Designing a minibinder against a katanin p80 WD40 protein

How do you get a small helical protein to fit a surface that is part greasy strand and part charged loop? Nonpolar side chains need close neighbors of a matching shape, while charges and backbone groups need partners that make up for the water they lose. That is the problem posed by this site on the katanin p80 WD40 repeat-containing subunit B1-1-like protein from rosids, whose sequence here may cover only one domain.

Target: MAKRGYKLRDVNCLNIGKKGCRLFVTGGDDHKVNVWEIGKPTSLKSLCGHTSPVESVAFDSAEVLVLAGASSGVIKQWDLQEAKMVRTLSGHRSNCTAVEFHPFGEFFASGSMDTNLKIWDIRKKGCIHTYKGHTQGISTIKFTPDGRWVVSGGFDNVVKVIIDHELYQL

Starting binder, 74 residues in three helices: GEEEREELARLFYRNFSRAYEAAKENGDEELLEAFKEFFKTLLKKHIDDPEDLKEALEILEEVYEKYLRKFREQ

Folding the sequences together gives this model.
């Protein structure tokens, strides 16, 4: 079978767990979210339910929840202990290219090719804020370790720093 | 093509930046090698054409070496 290109069907994105860097999570064009042990050849768990390619993934700090953002803009939240999809979150109009938990686990951020950064409540209170400011899609999001700031980078080569204050006593 | 090579390189840079950050925070150079081997296994699994595989492995090695050098220089 002749193939063109270098596409990895299993992995578009990965993120490494904070509990000793023993686990990581991947998302790919097979619509699956996989959880792995670093250095092991087979996945521990495979989380199914997305209907489009998975483009961003994150562990929470306790490694009990996983977020996955898909090319459709849909975000899903998974409970790892039960291997069960907990929530489906809509709001982004295009590829969800970045998801990241707040370091203390109360909310998370997502970035999209729709140029918006959204803040969400983990406990299903819905989208808390939408920040506009990038002129092109968002490529990366990080919280500072103390949780006071969220930093985003866009495909417009702009870095934005957003004060992640006091929505919840941070 | 060139677009496909650039896309693969971007994928590796994106994902190795995560591995690099973890390696830096933990002082663990071996995390970089572990992720190189992970991606090498995936490339061998999913790329059928030997010349495409060779080129993809070269891209992976270039990205790995860049982050390894960055890790060692700090």
């Amino acid at each position: 079978m002749a193939k063109r290109g270098y596409k990895l069907r299993d992995v578009n994105c990965l993120n490494i767990g904070k509990k000793g860097c023993r686990l990581f999570v991947t998302g790919g064009d097979d619509h699956k979210v996989n959880v792995w042990e670093i250095g092991k050849p087979t996945s521990l768990k495979s989380l199914c339910g997305h209907t489009s390619p998975v483009e961003s993934v994150a562990f929470d700090s306790a490694e009990v929840l996983v977020l996955a953002g898909a090319s459709s803009g849909v975000i899903k939240q998974w409970d790892l202990q039960e291997a069960k999809m907990v929530r489906t979150l809509s709001g982004h109009r295009s590829n969800c290219t970045a998801v990241e938990f707040h370091p203390f686990g109360e909310f998370f951020a997502s970035g999209s090719m729709d140029t918006n950064l959204k803040i969400w409540d983990i406990r299903k209170k819905g989208c808390i804020h939408t920040y506009k400011g990038h002129t092109q899609g968002i490529s990366t999001i990080k919280f500072t370790p103390d949780g006071r700031w969220v930093v985003s980078g866009g495909f417009d080569n702009v870095v934005k720093v957003i004060i992640d204050h006091e929505l919840y006593q941070l | 093509g060139e677009e496909e090579r650039e896309e693969l390189a971007r994928l590796f840079y994106r994902n190795f930046s995560r591995a690099y950050e973890a390696a830096k925070e933990n002082g663990d150079e071996e995390l970089l090698e572990a992720f190189k081997e992970f991606f090498k296994t995936l490339l061998k699994k999913h790329i059928d054409d030997p010349e495409d595989l060779k080129e993809a492995l070269e891209i992976l090695e270039e990205v790995y070496e860049k982050y390894l050098r960055k890790f060692r220089e700090q």

Every structure and every effect on binding described here comes from computational prediction, with nothing measured. Each round alters the best design so far, which I call the parent sequence, and is judged against it.

Round 1. The binder gets aspartate in place of Glu4 and histidine in place of Phe35, and the pair is expected to reduce affinity sharply. No reliable complex emerges for the variant. In the parent, Glu4 only brushes the target's Arg4, Gly5 and Tyr6, while Phe35, on the second helix, lies against the target's Leu14, Ile16, Phe24 and Ile38. A smaller, more polar ring in that greasy patch is the likelier culprit, though the changes are not tested separately.

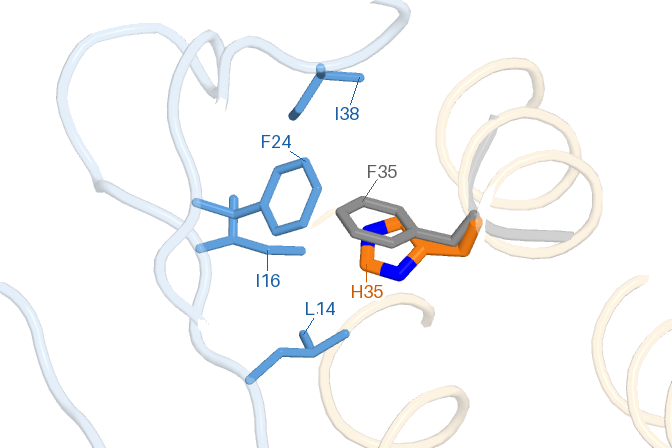
Histidine in place of Phe35, overlaid on the parent's pose near target Leu14, Ile16, Phe24 and Ile38, with the old side chain gray, the new one orange and target residues blue. These views use one predicted model apiece and draw its polar contacts as dashes; the text counts only contacts that most of the models share.

Round 2. Valine in place of Leu8, together with glutamine in place of Glu55, is expected to reduce affinity greatly. Both parent residues rest against the target's Tyr6, Leu8 from the first helix and Glu55 from the third, and Glu55 also hydrogen bonds to it. The variant has no dependable placement to inspect. Valine has less reach and glutamine is a weaker acceptor than a carboxylate, so either might loosen the hold on that tyrosine.

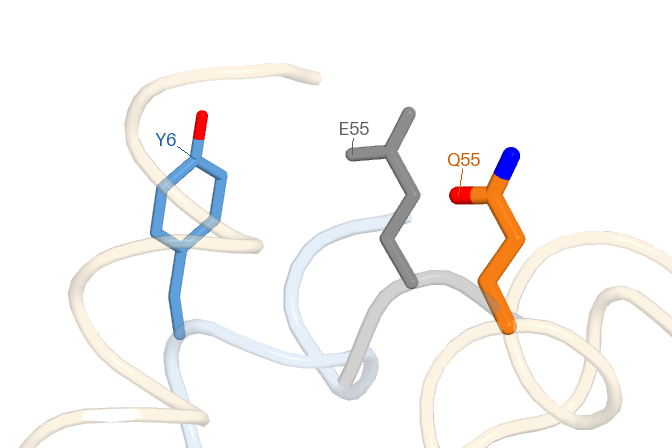
Glutamine in place of Glu55, shown with target Tyr6.

Round 3. With leucine in place of Arg18, a large reduction in affinity is expected. The binder's Arg18, on the first helix, lies against the target's Asn15 and forms a salt bridge with its Glu100. With leucine there, the binding arrangement becomes uncertain. I infer that a branched hydrocarbon is a poor substitute for a long, charged side chain beside these polar groups.

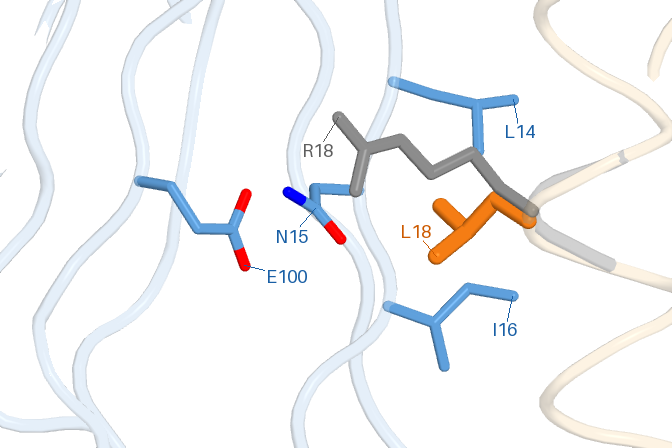
Leucine in place of Arg18, overlaid on the parent's pose near target Leu14, Asn15, Ile16 and Glu100.

Round 4. Lysine in place of Leu11 and lysine in place of Arg18 are together expected to enhance affinity. The binder's Leu11 merely leans on the target's Asn12, whereas Lys11 hydrogen bonds to it, and also lies along the target's Leu8 and bonds to its backbone. Lys18 gives up the contacts with target Asn15 and Glu100 and settles against target Leu14, so that salt bridge seems dispensable. The new hydrogen bonds are a plausible source of the gain, but the credit belongs to the pair. This variant becomes the parent sequence.

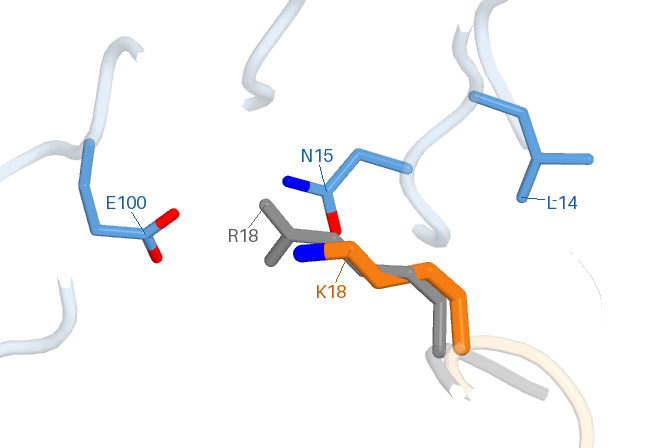
Lysine in place of Arg18, shown with target Leu14, Asn15 and Glu100.

Round 5. Tyrosine in place of Phe12 is expected to reduce affinity. Phe12, on the binder's first helix, sits against the target's Leu8, but tyrosine only grazes it. The binder's Arg14 also loses its hydrogen bond to the backbone of target Glu55. The added hydroxyl may be hard to accommodate in nonpolar surroundings, nudging the ring away.

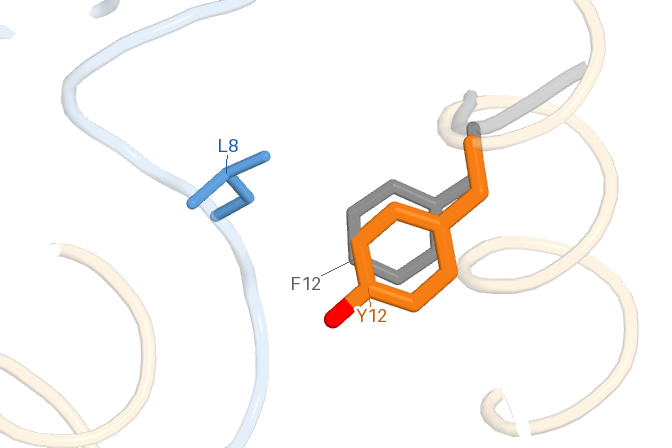
Tyrosine in place of Phe12, shown with target Leu8.

Round 6. The changes are phenylalanine in place of Leu31 and arginine in place of Glu55, and the expected result is much reduced affinity. Phe31 meets the target's Cys21 and Ile38 just as leucine does. Arg55 still touches the target's Tyr6 but no longer hydrogen bonds to it. The first helix shifts its contacts too: Lys11 and Lys18 gain bonds to the target's backbone, Arg14 loses those to target Glu55 and Thr97, and Asn15 leaves target Cys13. As in round 2, I suspect the missing carboxylate beside Tyr6, but the bulkier Phe31 could also be responsible.

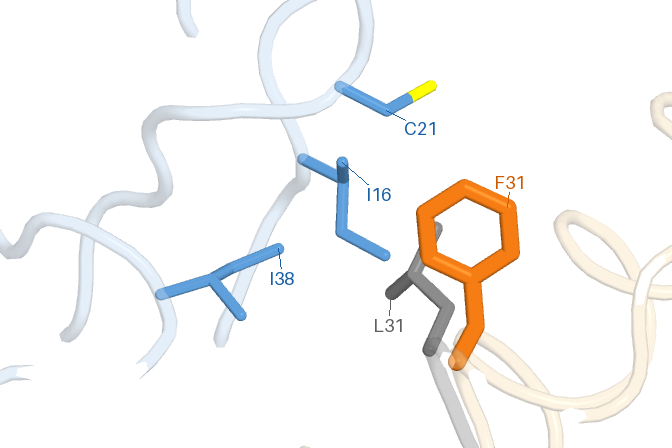
Phenylalanine in place of Leu31, shown with target Ile16, Cys21 and Ile38.

Round 7. Alanine in place of Arg14, with arginine in place of Lys18, is expected to reduce affinity. The binder's Arg14 donates hydrogen bonds to the backbone of target Asn12, Glu55 and Thr97, while alanine makes no lasting contact. Arg18 keeps the contact with target Leu14 and adds a bond to its backbone, but the binder's Asn15 loses its own bond there and its contact with target Cys13. Removing the arginine at 14 is the simplest explanation, though the pairing leaves it unproven.

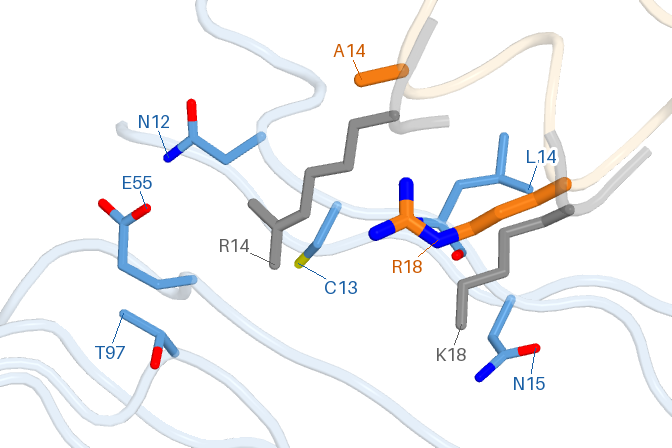
Alanine in place of Arg14 and arginine in place of Lys18, shown with target Asn12, Cys13, Leu14, Asn15, Glu55 and Thr97.

Round 8. Glutamine in place of Glu4 and lysine in place of Arg5 are expected to leave affinity essentially unchanged. The parent residues, near the start of the first helix, only skim the target's N-terminal loop. Both replacements sit closer to target Tyr6, and Gln4 also meets target Lys3. The binder's Glu21 gains a salt bridge to target Lys142, while its Ile47 slips off Tyr6. This edge seems to tolerate similar polar residues, and the parent sequence stays as it is.

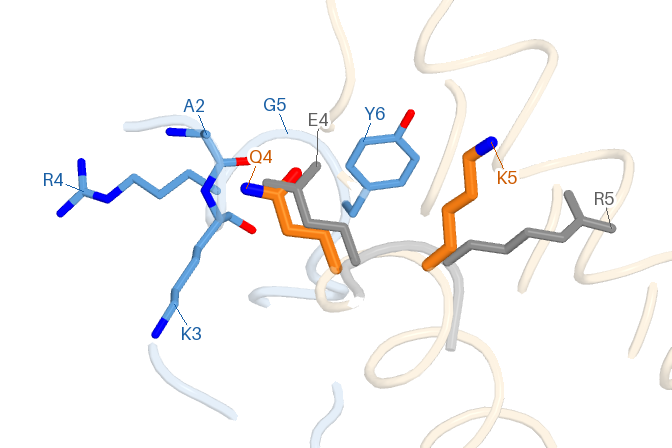
Glutamine in place of Glu4 and lysine in place of Arg5, shown with target Lys3, Arg4, Gly5 and Tyr6.

Round 9. Affinity is expected to be strongly reduced by leucine in place of Phe38. This ring on the binder's second helix nestles among the target's Val11, Phe24, Thr26 and Trp36, and the variant cannot be positioned with any certainty. Since leucine is also hydrophobic, greasiness alone appears insufficient. The site probably needs the size and flat face of an aromatic ring.

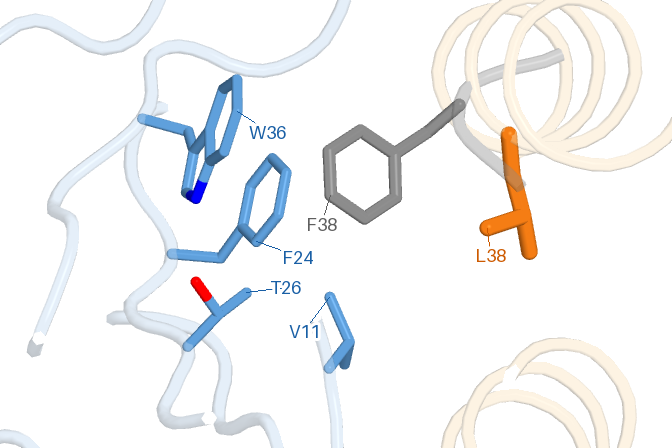
Leucine in place of Phe38, overlaid on the parent's pose near target Val11, Phe24, Thr26 and Trp36.

Round 10. Putting arginine in place of Leu8 is expected to reduce affinity. The new side chain still rests on the target's Tyr6, but the binder's Lys11 loses its bond to the backbone of target Leu8, and its Arg14 loses those to target Glu55 and Thr97. A long, charged residue beside an already basic loop may displace the first helix, even though the local contact survives.

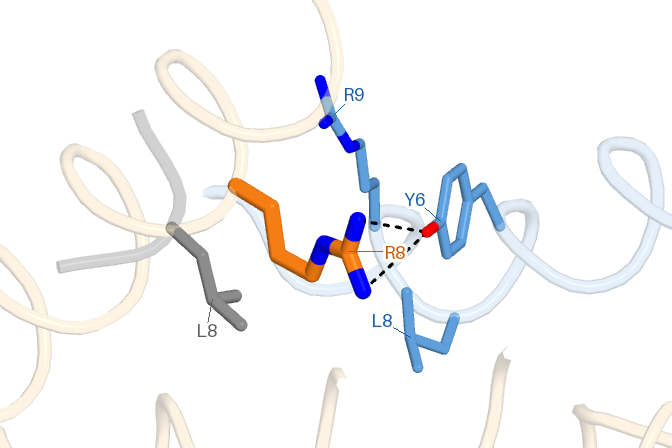
Arginine in place of Leu8, shown with target Tyr6, Leu8 and Arg9.

Round 11. Phenylalanine in place of Arg5 and alanine in place of Leu42 bring a steep expected reduction in affinity. Phe5 makes fuller contact with the target's Tyr6 than arginine does. On the second helix, however, Leu42 covers the target's Leu8 and Val11, while alanine scarcely reaches Leu8. The binder's Arg14 again lets go of target Glu55 and Thr97, and its Asn15 of target Cys13. A gap left by the tiny alanine could be the cause, as could the new ring at position 5.

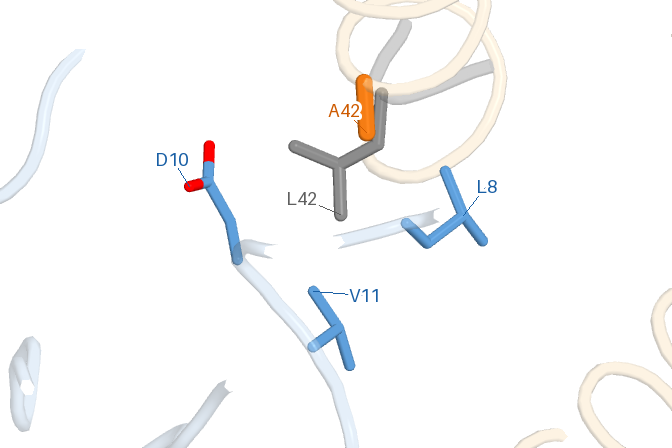
Alanine in place of Leu42, shown with target Leu8, Asp10 and Val11.

Round 12. A major reduction in affinity is expected for valine in place of Phe39. In the parent, this second-helix ring spans the target's Leu8, Val11 and Leu14. The variant yields no trustworthy complex. Valine is probably too short to cover those side chains, and its branching next to the backbone is also less suited to a helix.

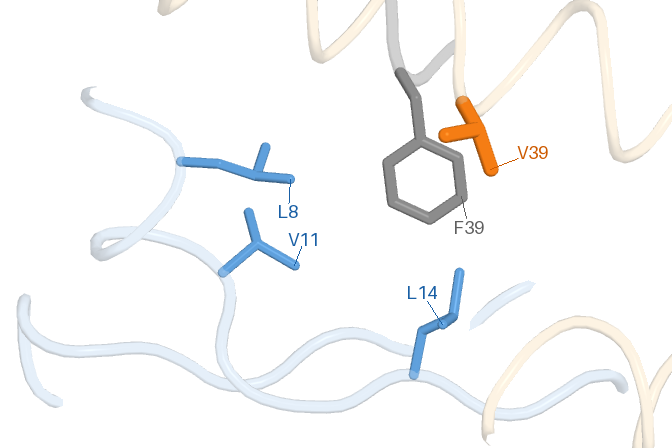
Valine in place of Phe39, shown with target Leu8, Val11 and Leu14.

Round 13. Tyrosine in place of Phe38 is expected to reduce affinity. The ring stays against the target's Val11, Phe24 and Trp36 but loses Thr26, and a new bond from the binder's Lys11 to the backbone of target Val11 does not make up the difference. The penalty is milder than with leucine, which suggests that the pocket wants an aromatic ring but has little room for a hydroxyl.

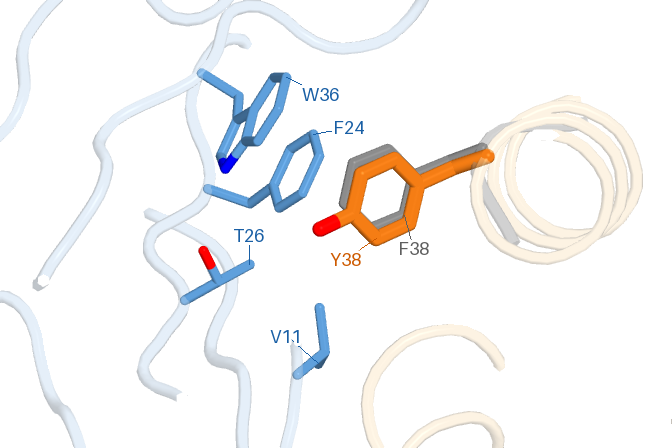
Tyrosine in place of Phe38, shown with target Val11, Phe24, Thr26 and Trp36.

Round 14. Leucine in place of Asn15 is expected to enhance affinity. The binder's Asn15 touches the target's Cys13 and Leu14 and hydrogen bonds to the Leu14 backbone. Leucine sacrifices that bond, keeps both neighbors and extends to target Val11, which the binder's Phe39 now leaves. Lys11 gains a bond to the Val11 backbone, while Arg14 loses its bonds to target Glu55 and Thr97, so those cannot be essential. Covering this nonpolar strand apparently pays more than the asparagine's hydrogen bond. Leu15 joins the parent sequence.

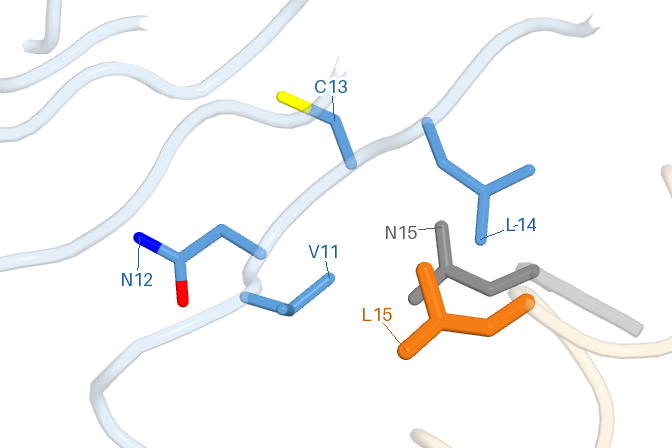
Leucine in place of Asn15, shown with target Val11, Asn12, Cys13 and Leu14.

Round 15. With valine in place of Asp52, expected affinity is drastically reduced. Asp52, on the binder's third helix, forms a salt bridge with the target's Lys3 and lies against its Tyr6. No convincing binding arrangement is found for the variant. Losing a negative charge beside this basic loop is a likely reason, though valine may also disturb the helix.

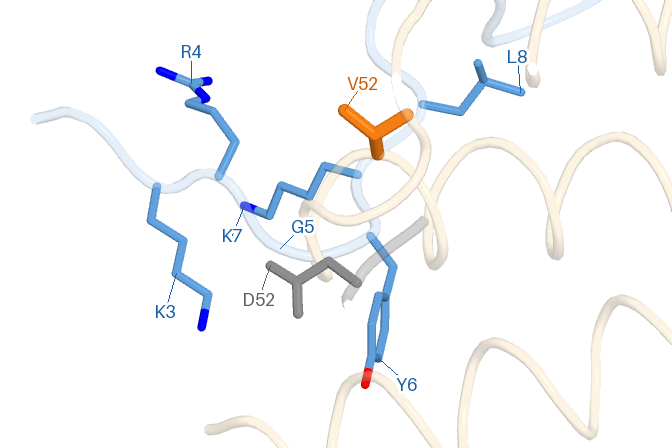
Valine in place of Asp52, overlaid on the parent's pose near target residues Lys3 through Leu8.

Round 16. Glutamine in place of Leu42 and glutamate in place of His46 are jointly expected to enhance affinity. Gln42 trades leucine's firm contact with target Leu8 for light touches on Leu8, Val11 and Trp36, so close packing here is evidently optional. His46 contacts and hydrogen bonds to the target's Asp10, whereas Glu46 runs along target Leu8, Arg9 and Asp10 and bonds to the backbone of Arg9 and Asp10. A carboxylate suits backbone NH groups, which may outweigh the repulsion from Asp10. The binder's Leu43, Asp52 and Ile59 also gain contacts with target Leu8, Gly5 and Tyr6, respectively. Neither change is tested alone, and both pass into the parent sequence.

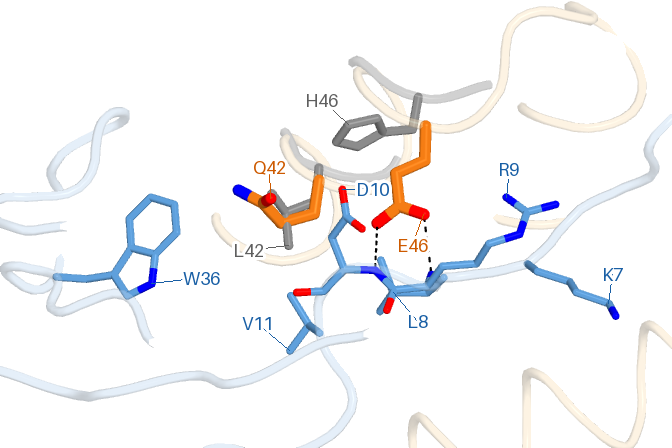
Glutamine in place of Leu42 and glutamate in place of His46, shown with target Leu8, Arg9, Asp10, Val11 and Trp36.

Round 17. Valine in place of Ala19 and histidine in place of Ala34 are expected to reduce affinity severely. The binder's Ala19 lies just within reach of target Ile16, and its Ala34 of target Ile38. The variant has no reliable pose, and such faint contacts do not explain the loss. Larger side chains may crowd the interface or the binder's own helices.

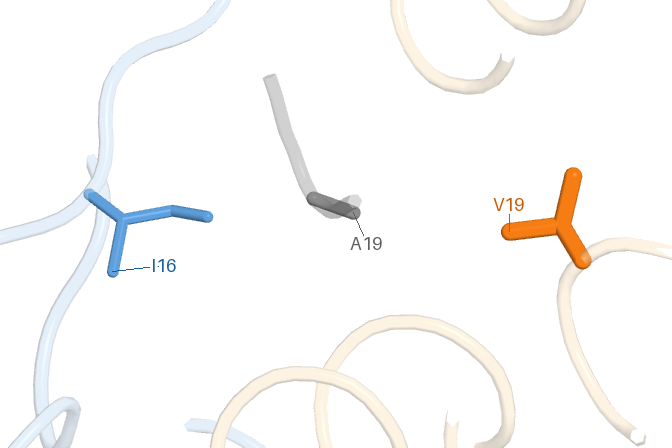
Valine in place of Ala19, overlaid on the parent's pose near target Ile16.

The best design overall is the one from round 16, which differs from the start by Lys11, Leu15, Lys18, Gln42 and Glu46. Its interface is predicted with confidence, and it is expected to have much higher affinity than the starting binder.

Final binder: GEEEREELARKFYRLFSKAYEAAKENGDEELLEAFKEFFKTQLKKEIDDPEDLKEALEILEEVYEKYLRKFREQ

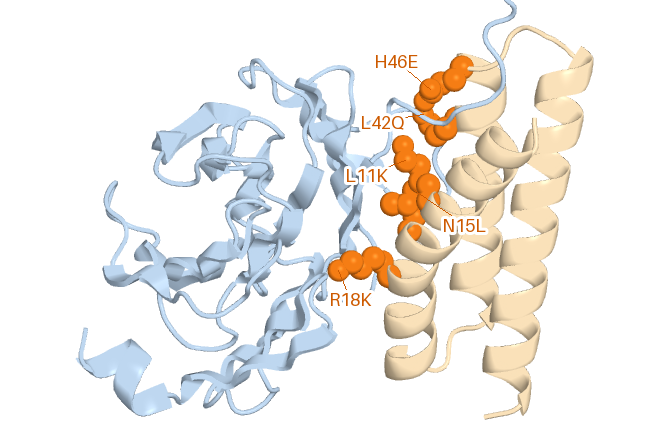
The whole final complex, with the target pale blue, the binder pale orange and the side chains that differ from the start as orange spheres.

So what does this target want? On its strands, the predictions favor broad hydrophobic cover. Phenylalanine at binder positions 38 and 39 has the clearest support, facing the target's Phe24 and Trp36 and its Leu14, respectively. The binder's Phe35 and Leu31 continue that surface, Leu15 covers the target's Val11 to Leu14 stretch, and Phe12 meets target Leu8.

Along the target's loop, the predictions favor leucine at binder position 8 against Tyr6, and acidic residues at 46, 52 and 55 for the backbone, Lys3 and Tyr6, respectively. Long basic side chains suit binder positions 11, 14 and 18, with 11 and 14 bonding to the target's backbone. The evidence for 11, 14, 31, 35, 46 and 55 comes from paired changes and is less certain.

The predictions argue against shrinking the binder's central rings, adding hydroxyls at 12 or 38, putting arginine at 8, placing branched hydrocarbons at 18 or 52, and enlarging Ala19 and Ala34 together.